Client: The site on the Bacillota spore protein YabP mixes hydrophobic side chains, charged groups and exposed strand backbone. How does a minibinder cover the greasy parts while satisfying the polar ones?

The target sequence: MIDHRETQGNLRIRSHSIHIDNRELMSVSGVKDVESFNEQEVLLITEAGELHVEGTGLHITKLSLDDGQVVIEGEILSLDYEDAPESRGSLFSRLFK

The starting binder: PTPRQRRILDRADRFIAEQAPTYPNSQLLVMGEKAKQFLREHPNATYEDVRARLEEVIARYDEDQRRANQ

In silico complex, binder last:
Amino acid sequence: MIDHRETQGNLRIRSHSIHIDNRELMSVSGVKDVESFNEQEVLLITEAGELHVEGTGLHITKLSLDDGQVVIEGEILSLDYEDAPESRGSLFSRLFK
Amino acid sequence: PTPRQRRILDRADRFIAEQAPTYPNSQLLVMGEKAKQFLREHPNATYEDVRARLEEVIARYDEDQRRANQ
């Protein structure tokens, strides 16, 4: 009877997850914004921090910022999370406190 | 969205479609989503405000591409 619920966080917080198929297709949830991108790098602002995707031939094939969903295709080489290591991230955190 | 906001987004979509000869599909997708996000954050924005935002998004992409090619 209990279905999917964004109860306590439905207005502000969404879960974040990544699914990667064959290092060629990457689905990301909990995306707040696309900060920058090119064929070698995609920088996503997510509920779990800044996600830096490195690869070759990267392109965004699906994007919904309302739903926080991004699909990236290409060759994925590495993923790295970066918490507010500089003042920009601190400013973002202060804005939501 | 309101009927007014839908008209604004329709105009934005036309502008975005006109960019297809110059920009990859990834960029067109990002522009569309950022226009919608901008209107959510600024409900009273005009089309001119949305268009200026889209031009900023394009300029940032162009700069990022120039740096990647250096």

Consultant: Every structure and binding outcome here comes from a predictive model, not from measurement. Initially, the binder's second helix lies across target Phe37, Leu63 and Leu65, while its third helix reaches target Glu35 and Phe37. Each design is compared with the best so far, the reference. Residues belong to the binder unless marked as the target's.

Client: What comes of Ser26 to Lys with Gln27 to Ile? Both original residues, in helix 2, touch target Phe37, and Ser26 hydrogen-bonds to the target's Ile60 backbone.

Consultant: A large predicted loss. The binder cannot be placed with confidence, so its contacts are unknown. Lysine may be too long for serine's backbone bond, but either replacement could be responsible.

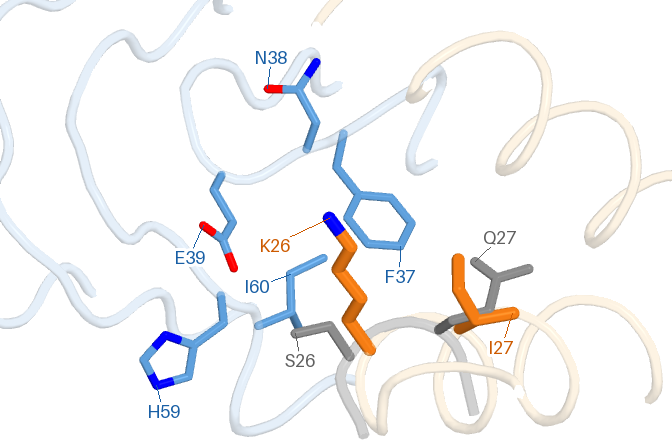
Ser26 to Lys and Gln27 to Ile, overlaid on the earlier pose near target Phe37 and Ile60, with old side chains gray, new ones orange and target residues blue. These views use one predicted model apiece and draw its polar contacts as dashes; the text goes by what most predictions agree on, which may be fewer bonds.

Client: And Val30 to Met with Arg40 to Lys? Further along helix 2, Val30 rests on target Phe37 and Leu63, and Arg40 forms a salt bridge with target Asp66.

Consultant: The predicted loss is large. Met30 keeps both contacts and adds target Val34, while Lys40 only grazes target Asp66. The missing bridge or crowding by methionine could explain it.

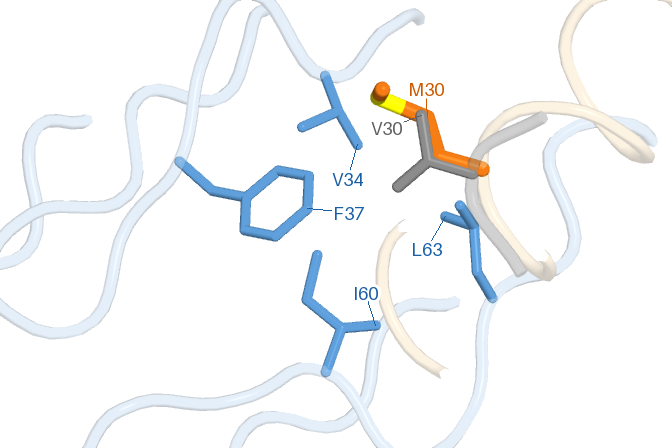
Val30 to Met beside target Val34, Phe37 and Leu63.

Client: What about Val30 to Arg, Glu33 to Arg and Arg40 to Asp? Between the contacts just described, Glu33 lies along target Leu63, Ser64 and Leu65, bonding to the last one's backbone.

Consultant: This brings a large predicted loss, with no reliable placement. Plausibly, Arg30 puts charge on a hydrophobic patch and Asp40 repels target Asp66.

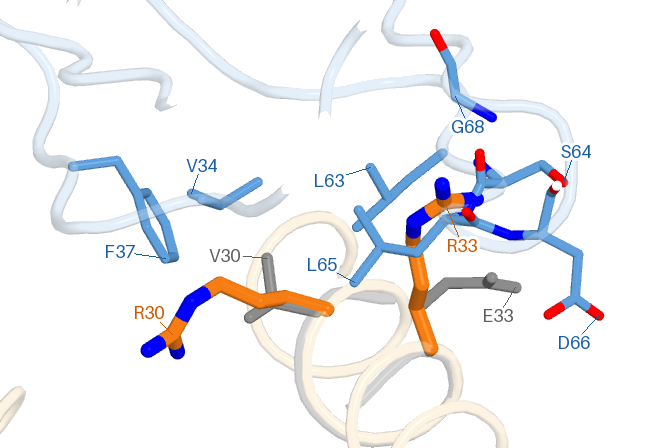
Glu33 to Arg and Val30 to Arg, overlaid on the earlier pose near target Phe37, Leu63 and Leu65.

Client: How does Gln37 to Arg fare? This helix 2 glutamine bonds to the target's Lys32 backbone and touches its Leu65.

Consultant: It gives a predicted gain and becomes the reference. Arg37 keeps the backbone bond and trades the leucine contact for a salt bridge with target Asp33, while Val30 now also meets target Val34. Arginine probably suits this spot because it supplies both a hydrogen-bond donor and a complementary charge.

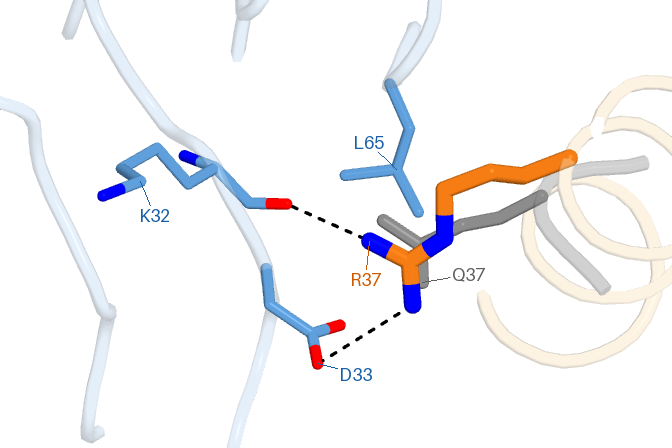
Gln37 to Arg beside target Lys32, Asp33 and Leu65.

Client: Take Val30 to Lys with Asp64 to Gln. Val30 sits against target Val34, Phe37 and Leu63, while Asp64, in helix 3, brushes target Ser36.

Consultant: A loss is predicted. Lys30 bonds to the backbone of target Val34 and Glu35 but leaves target Phe37 and Leu63, and Lys34 loses its own backbone bond. Gln64 bonds to the target's Glu35 backbone and touches its Ser36. The new polar contacts apparently do not repay the lost hydrophobic packing.

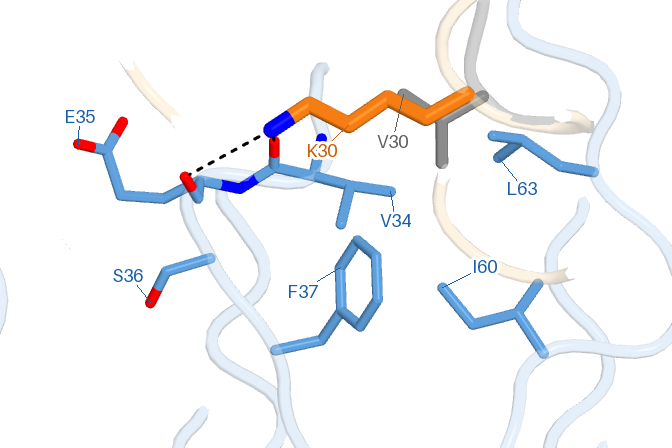
Val30 to Lys among target Val34, Glu35, Phe37 and Leu63.

Client: What of Leu29 to Ala with Arg60 to Tyr? Leu29, in helix 2, leans on target Thr61, and Arg60, in helix 3, pairs with target Glu35.

Consultant: Together they produce a large predicted loss, and the binding geometry is uncertain. Alanine offers less packing surface and tyrosine cannot form the salt bridge, so either might contribute.

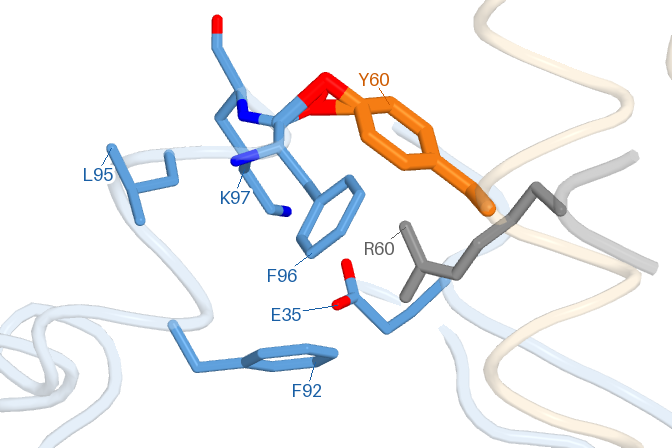
Arg60 to Tyr, shown with target Glu35, Phe92 and Phe96.

Client: And Lys34 to Gln alone? From helix 2, Lys34 forms a salt bridge with target Asp33 and bonds to the target's Val34 backbone.

Consultant: That is a predicted loss. Gln34 hydrogen-bonds to target Asp33, but the charge pairing and backbone bond disappear, as does Val30's contact with target Val34. Lysine's charged tip seems to do two jobs that a neutral amide cannot match.

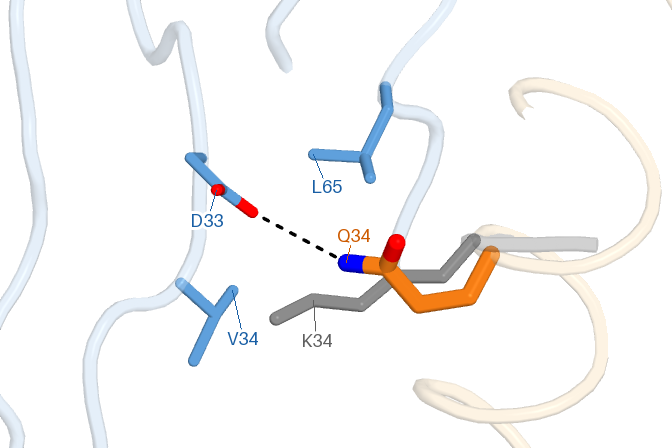
Lys34 to Gln beside target Asp33 and Val34.

Client: Consider Ser26 to Asp, Asp64 to Gln and Ala68 to Arg. Ser26 touches target Phe37 and Ile60, Asp64 skims target Ser36, and Ala68, in helix 3, has no steady partner.

Consultant: A predicted gain carries all three into the reference. Asp26 keeps the bond to the target's Ile60 backbone and adds one to its His59. Gln64 bonds to the target's Glu35 backbone and meets its Ser36, while Arg68 just reaches target Asn38. The extra hydrogen bonds probably help, though no single replacement can take the credit.

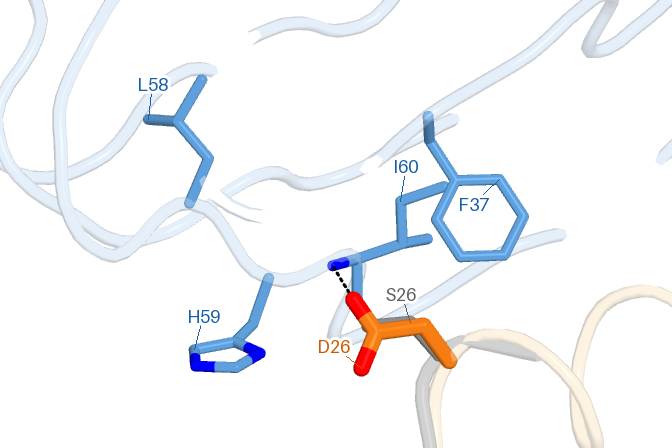
Ser26 to Asp beside target Phe37, His59 and Ile60.

Client: How about Glu33 to Leu, Arg60 to Gln and Arg68 to Gln? The old residues respectively bond to the target's Leu65 backbone, pair with its Glu35 and graze its Asn38.

Consultant: The prediction is a large loss. Leu33 touches target Asp33, Val34, Leu63 and Leu65, but its side chain cannot hydrogen-bond. Gln60 has no steady partner, Gln68 rests on target Asn38, and Lys36 replaces Arg40 in pairing with target Asp66. Added packing seemingly cannot make up for the lost polar contacts.

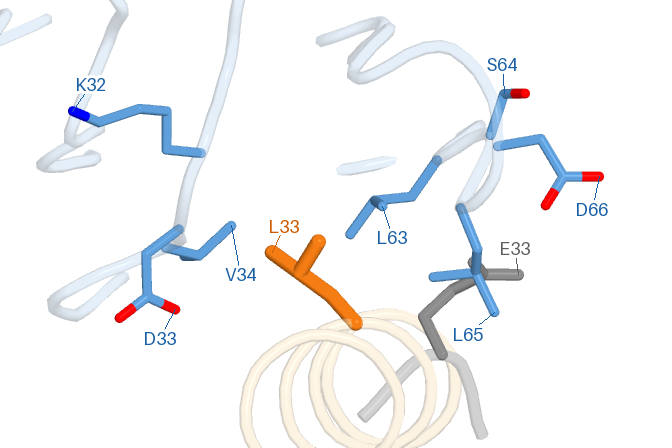
Glu33 to Leu among target Asp33, Val34, Leu63 and Leu65.

Client: What happens with Asp26 to Ala, Gln27 to Asn and Leu29 to Phe? Asp26 bonds to target His59 and Ile60, Gln27 touches target Phe37, and Leu29 touches target Thr61.

Consultant: A large predicted loss follows, without a dependable pose. Removing aspartate's hydrogen bonds is one plausible cause, and phenylalanine's bulk is another.

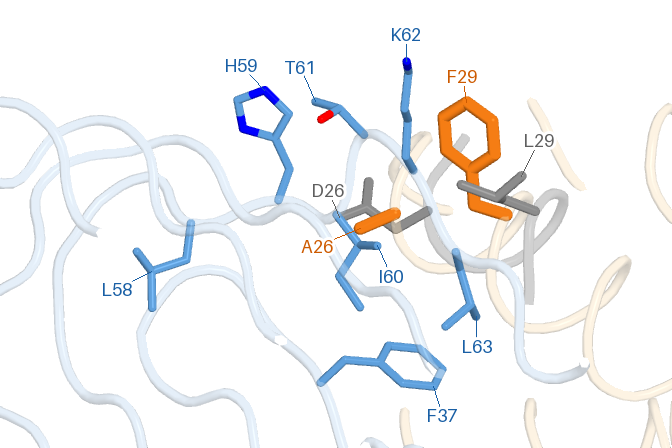
Asp26 to Ala and Leu29 to Phe, shown with target His59, Ile60 and Thr61.

Client: And Gln27 to Leu with Arg60 to His, where the old partners are target Phe37 and Glu35 respectively?

Consultant: This design shows a predicted gain, and both replacements are kept. Leu27 stays on target Phe37, and His60 bonds to the target's Glu35 backbone in place of the salt bridge. Leucine may suit the aromatic ring better than an amide does, but the two effects are not separated.

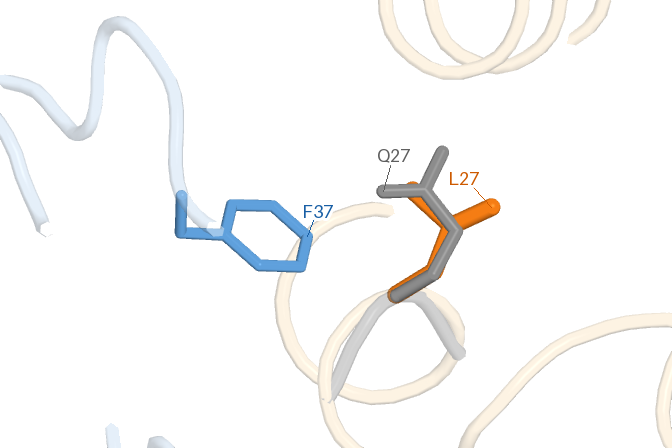
Gln27 to Leu beside target Phe37.

Client: Suppose Arg37 to Gln, His60 to Arg and Gln65 to Asn come together. Arg37 engages target Lys32 and Asp33, His60 bonds to target Glu35, and Gln65, in helix 3, brushes target Phe37 and Asn38.

Consultant: They give a predicted loss. Gln37 and Arg60 resume their starting contacts, Asn65 grazes target Asn38, and Arg68 loses its packing there. Giving up Arg37's salt bridge or His60's backbone bond may be the cost.

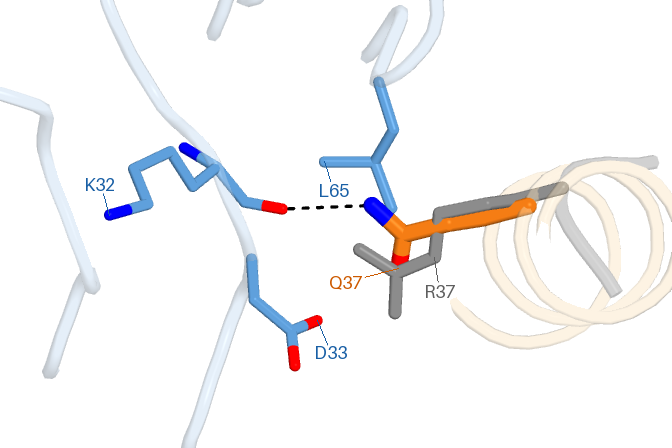
Arg37 to Gln beside target Lys32, Asp33 and Leu65.

Client: What does Asp26 to Glu do? The aspartate bonds to target His59 and the target's Ile60 backbone.

Consultant: It causes a large predicted loss. Glu26 still bonds to target His59 but misses the backbone, and Leu29 shifts from target Thr61 to target Lys62 and Leu63. With the charge unchanged, the extra methylene likely spoils the fit.

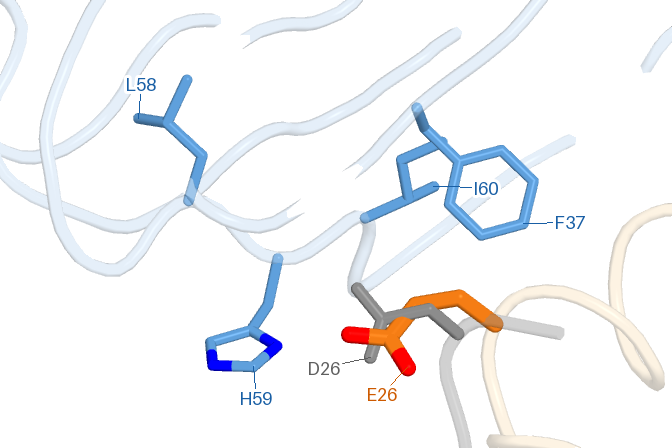
Asp26 to Glu beside target Phe37, His59 and Ile60.

Client: And His60 to Arg with Gln65 to Asn, keeping Arg37? Those positions supply the bond to the target's Glu35 backbone and light contact with its Phe37 and Asn38.

Consultant: Here the predicted loss is large. Arg60 finds no steady partner, Asn65 skims target Asn38, and Arg68 again loses its packing there. Losing His60's bond may matter. The same pair costs less alongside Gln37, where Arg60 forms its salt bridge, so Arg37's advantage may depend on context.

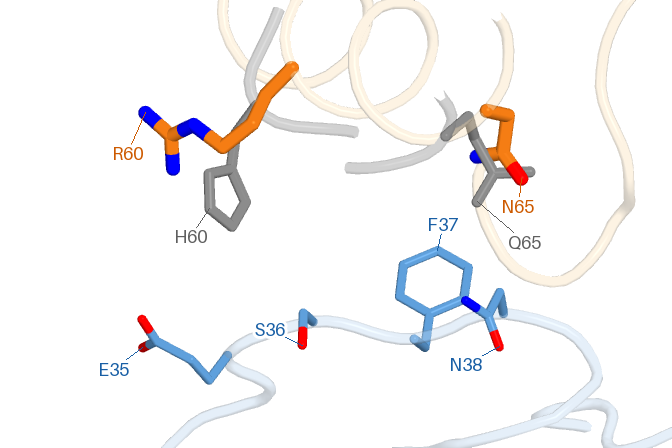
His60 to Arg and Gln65 to Asn near target Glu35, Phe37 and Asn38.

Client: How do Glu33 to Gln, Lys36 to Glu and His42 to Asn fare? Glu33 bonds to the target's Leu65 backbone, while Lys36, in helix 2, and His42, in a loop, make no lasting contact.

Consultant: The result is a predicted loss. Gln33 keeps that bond and adds one to the target's Leu63 backbone, while the other two remain unengaged. These contacts do not explain the outcome.

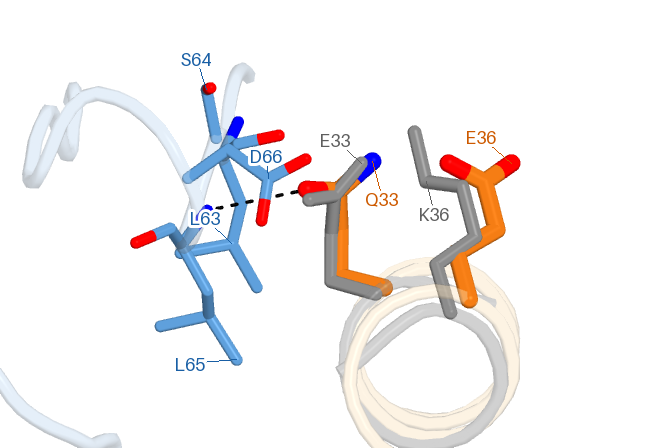
Glu33 to Gln and Lys36 to Glu, shown with target Leu63, Leu65 and Asp66.

Client: What about Glu33 to Pro, where glutamate lies along target Leu63, Ser64 and Leu65?

Consultant: A large loss is predicted. Pro33 touches both leucines but loses target Ser64 and the backbone bond. Proline also lacks the amide hydrogen a helix relies on, so it may distort helix 2.

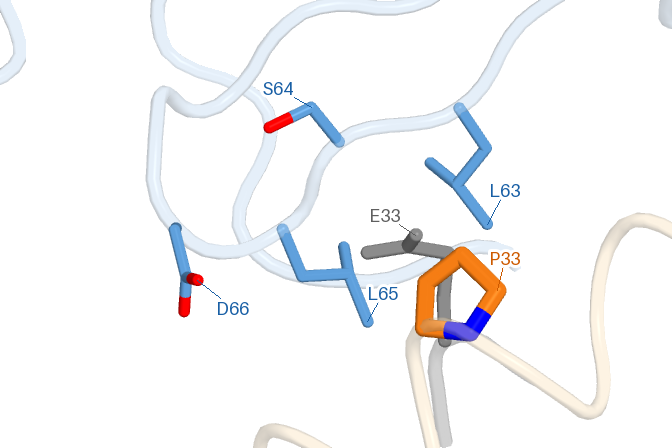
Glu33 to Pro beside target Leu63, Ser64 and Leu65.

Client: Which design is best overall?

Consultant: The one combining Ser26 to Asp, Gln27 to Leu, Gln37 to Arg, Arg60 to His, Asp64 to Gln and Ala68 to Arg. It shows a large predicted gain over the start, with a confidently modelled interface.

Its sequence: PTPRQRRILDRADRFIAEQAPTYPNDLLLVMGEKAKRFLREHPNATYEDVRARLEEVIAHYDEQQRRRNQ

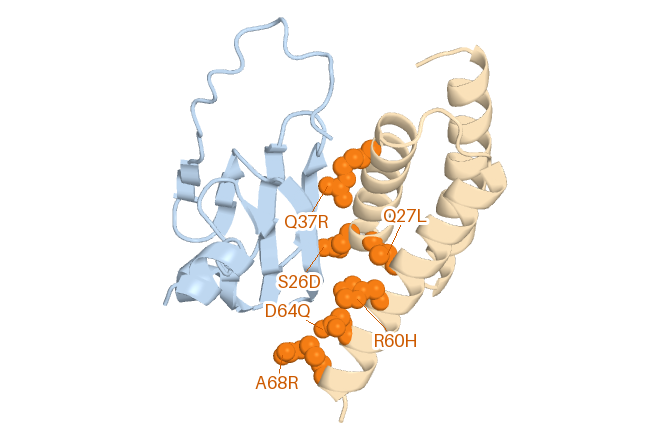
The whole final complex, with the target pale blue, the binder pale orange and side chains that differ from the start as orange spheres.

Client: So what does this target want from a binder?

Consultant: The predictions favor a hydrophobic center flanked by side chains that hydrogen-bond to the target's backbone. Leu27, Val30 and Tyr61 cover target Phe37, with Val30 also meeting target Val34 and Leu63, and Leu29 resting on target Thr61.

Around that center, they favor a short acceptor, Asp26, for target His59 and Ile60, with Glu33 and His60 bonding to the backbone of target Leu65 and Glu35 respectively. Positive Lys34 and Arg37 complement target Asp33, as Arg40 does target Asp66.

Single replacements argue against lengthening Asp26, neutralizing Lys34 or putting proline at 33. Combined replacements suggest, less firmly, avoiding charge at 30, a purely hydrophobic side chain at 33, and the removal of Arg40.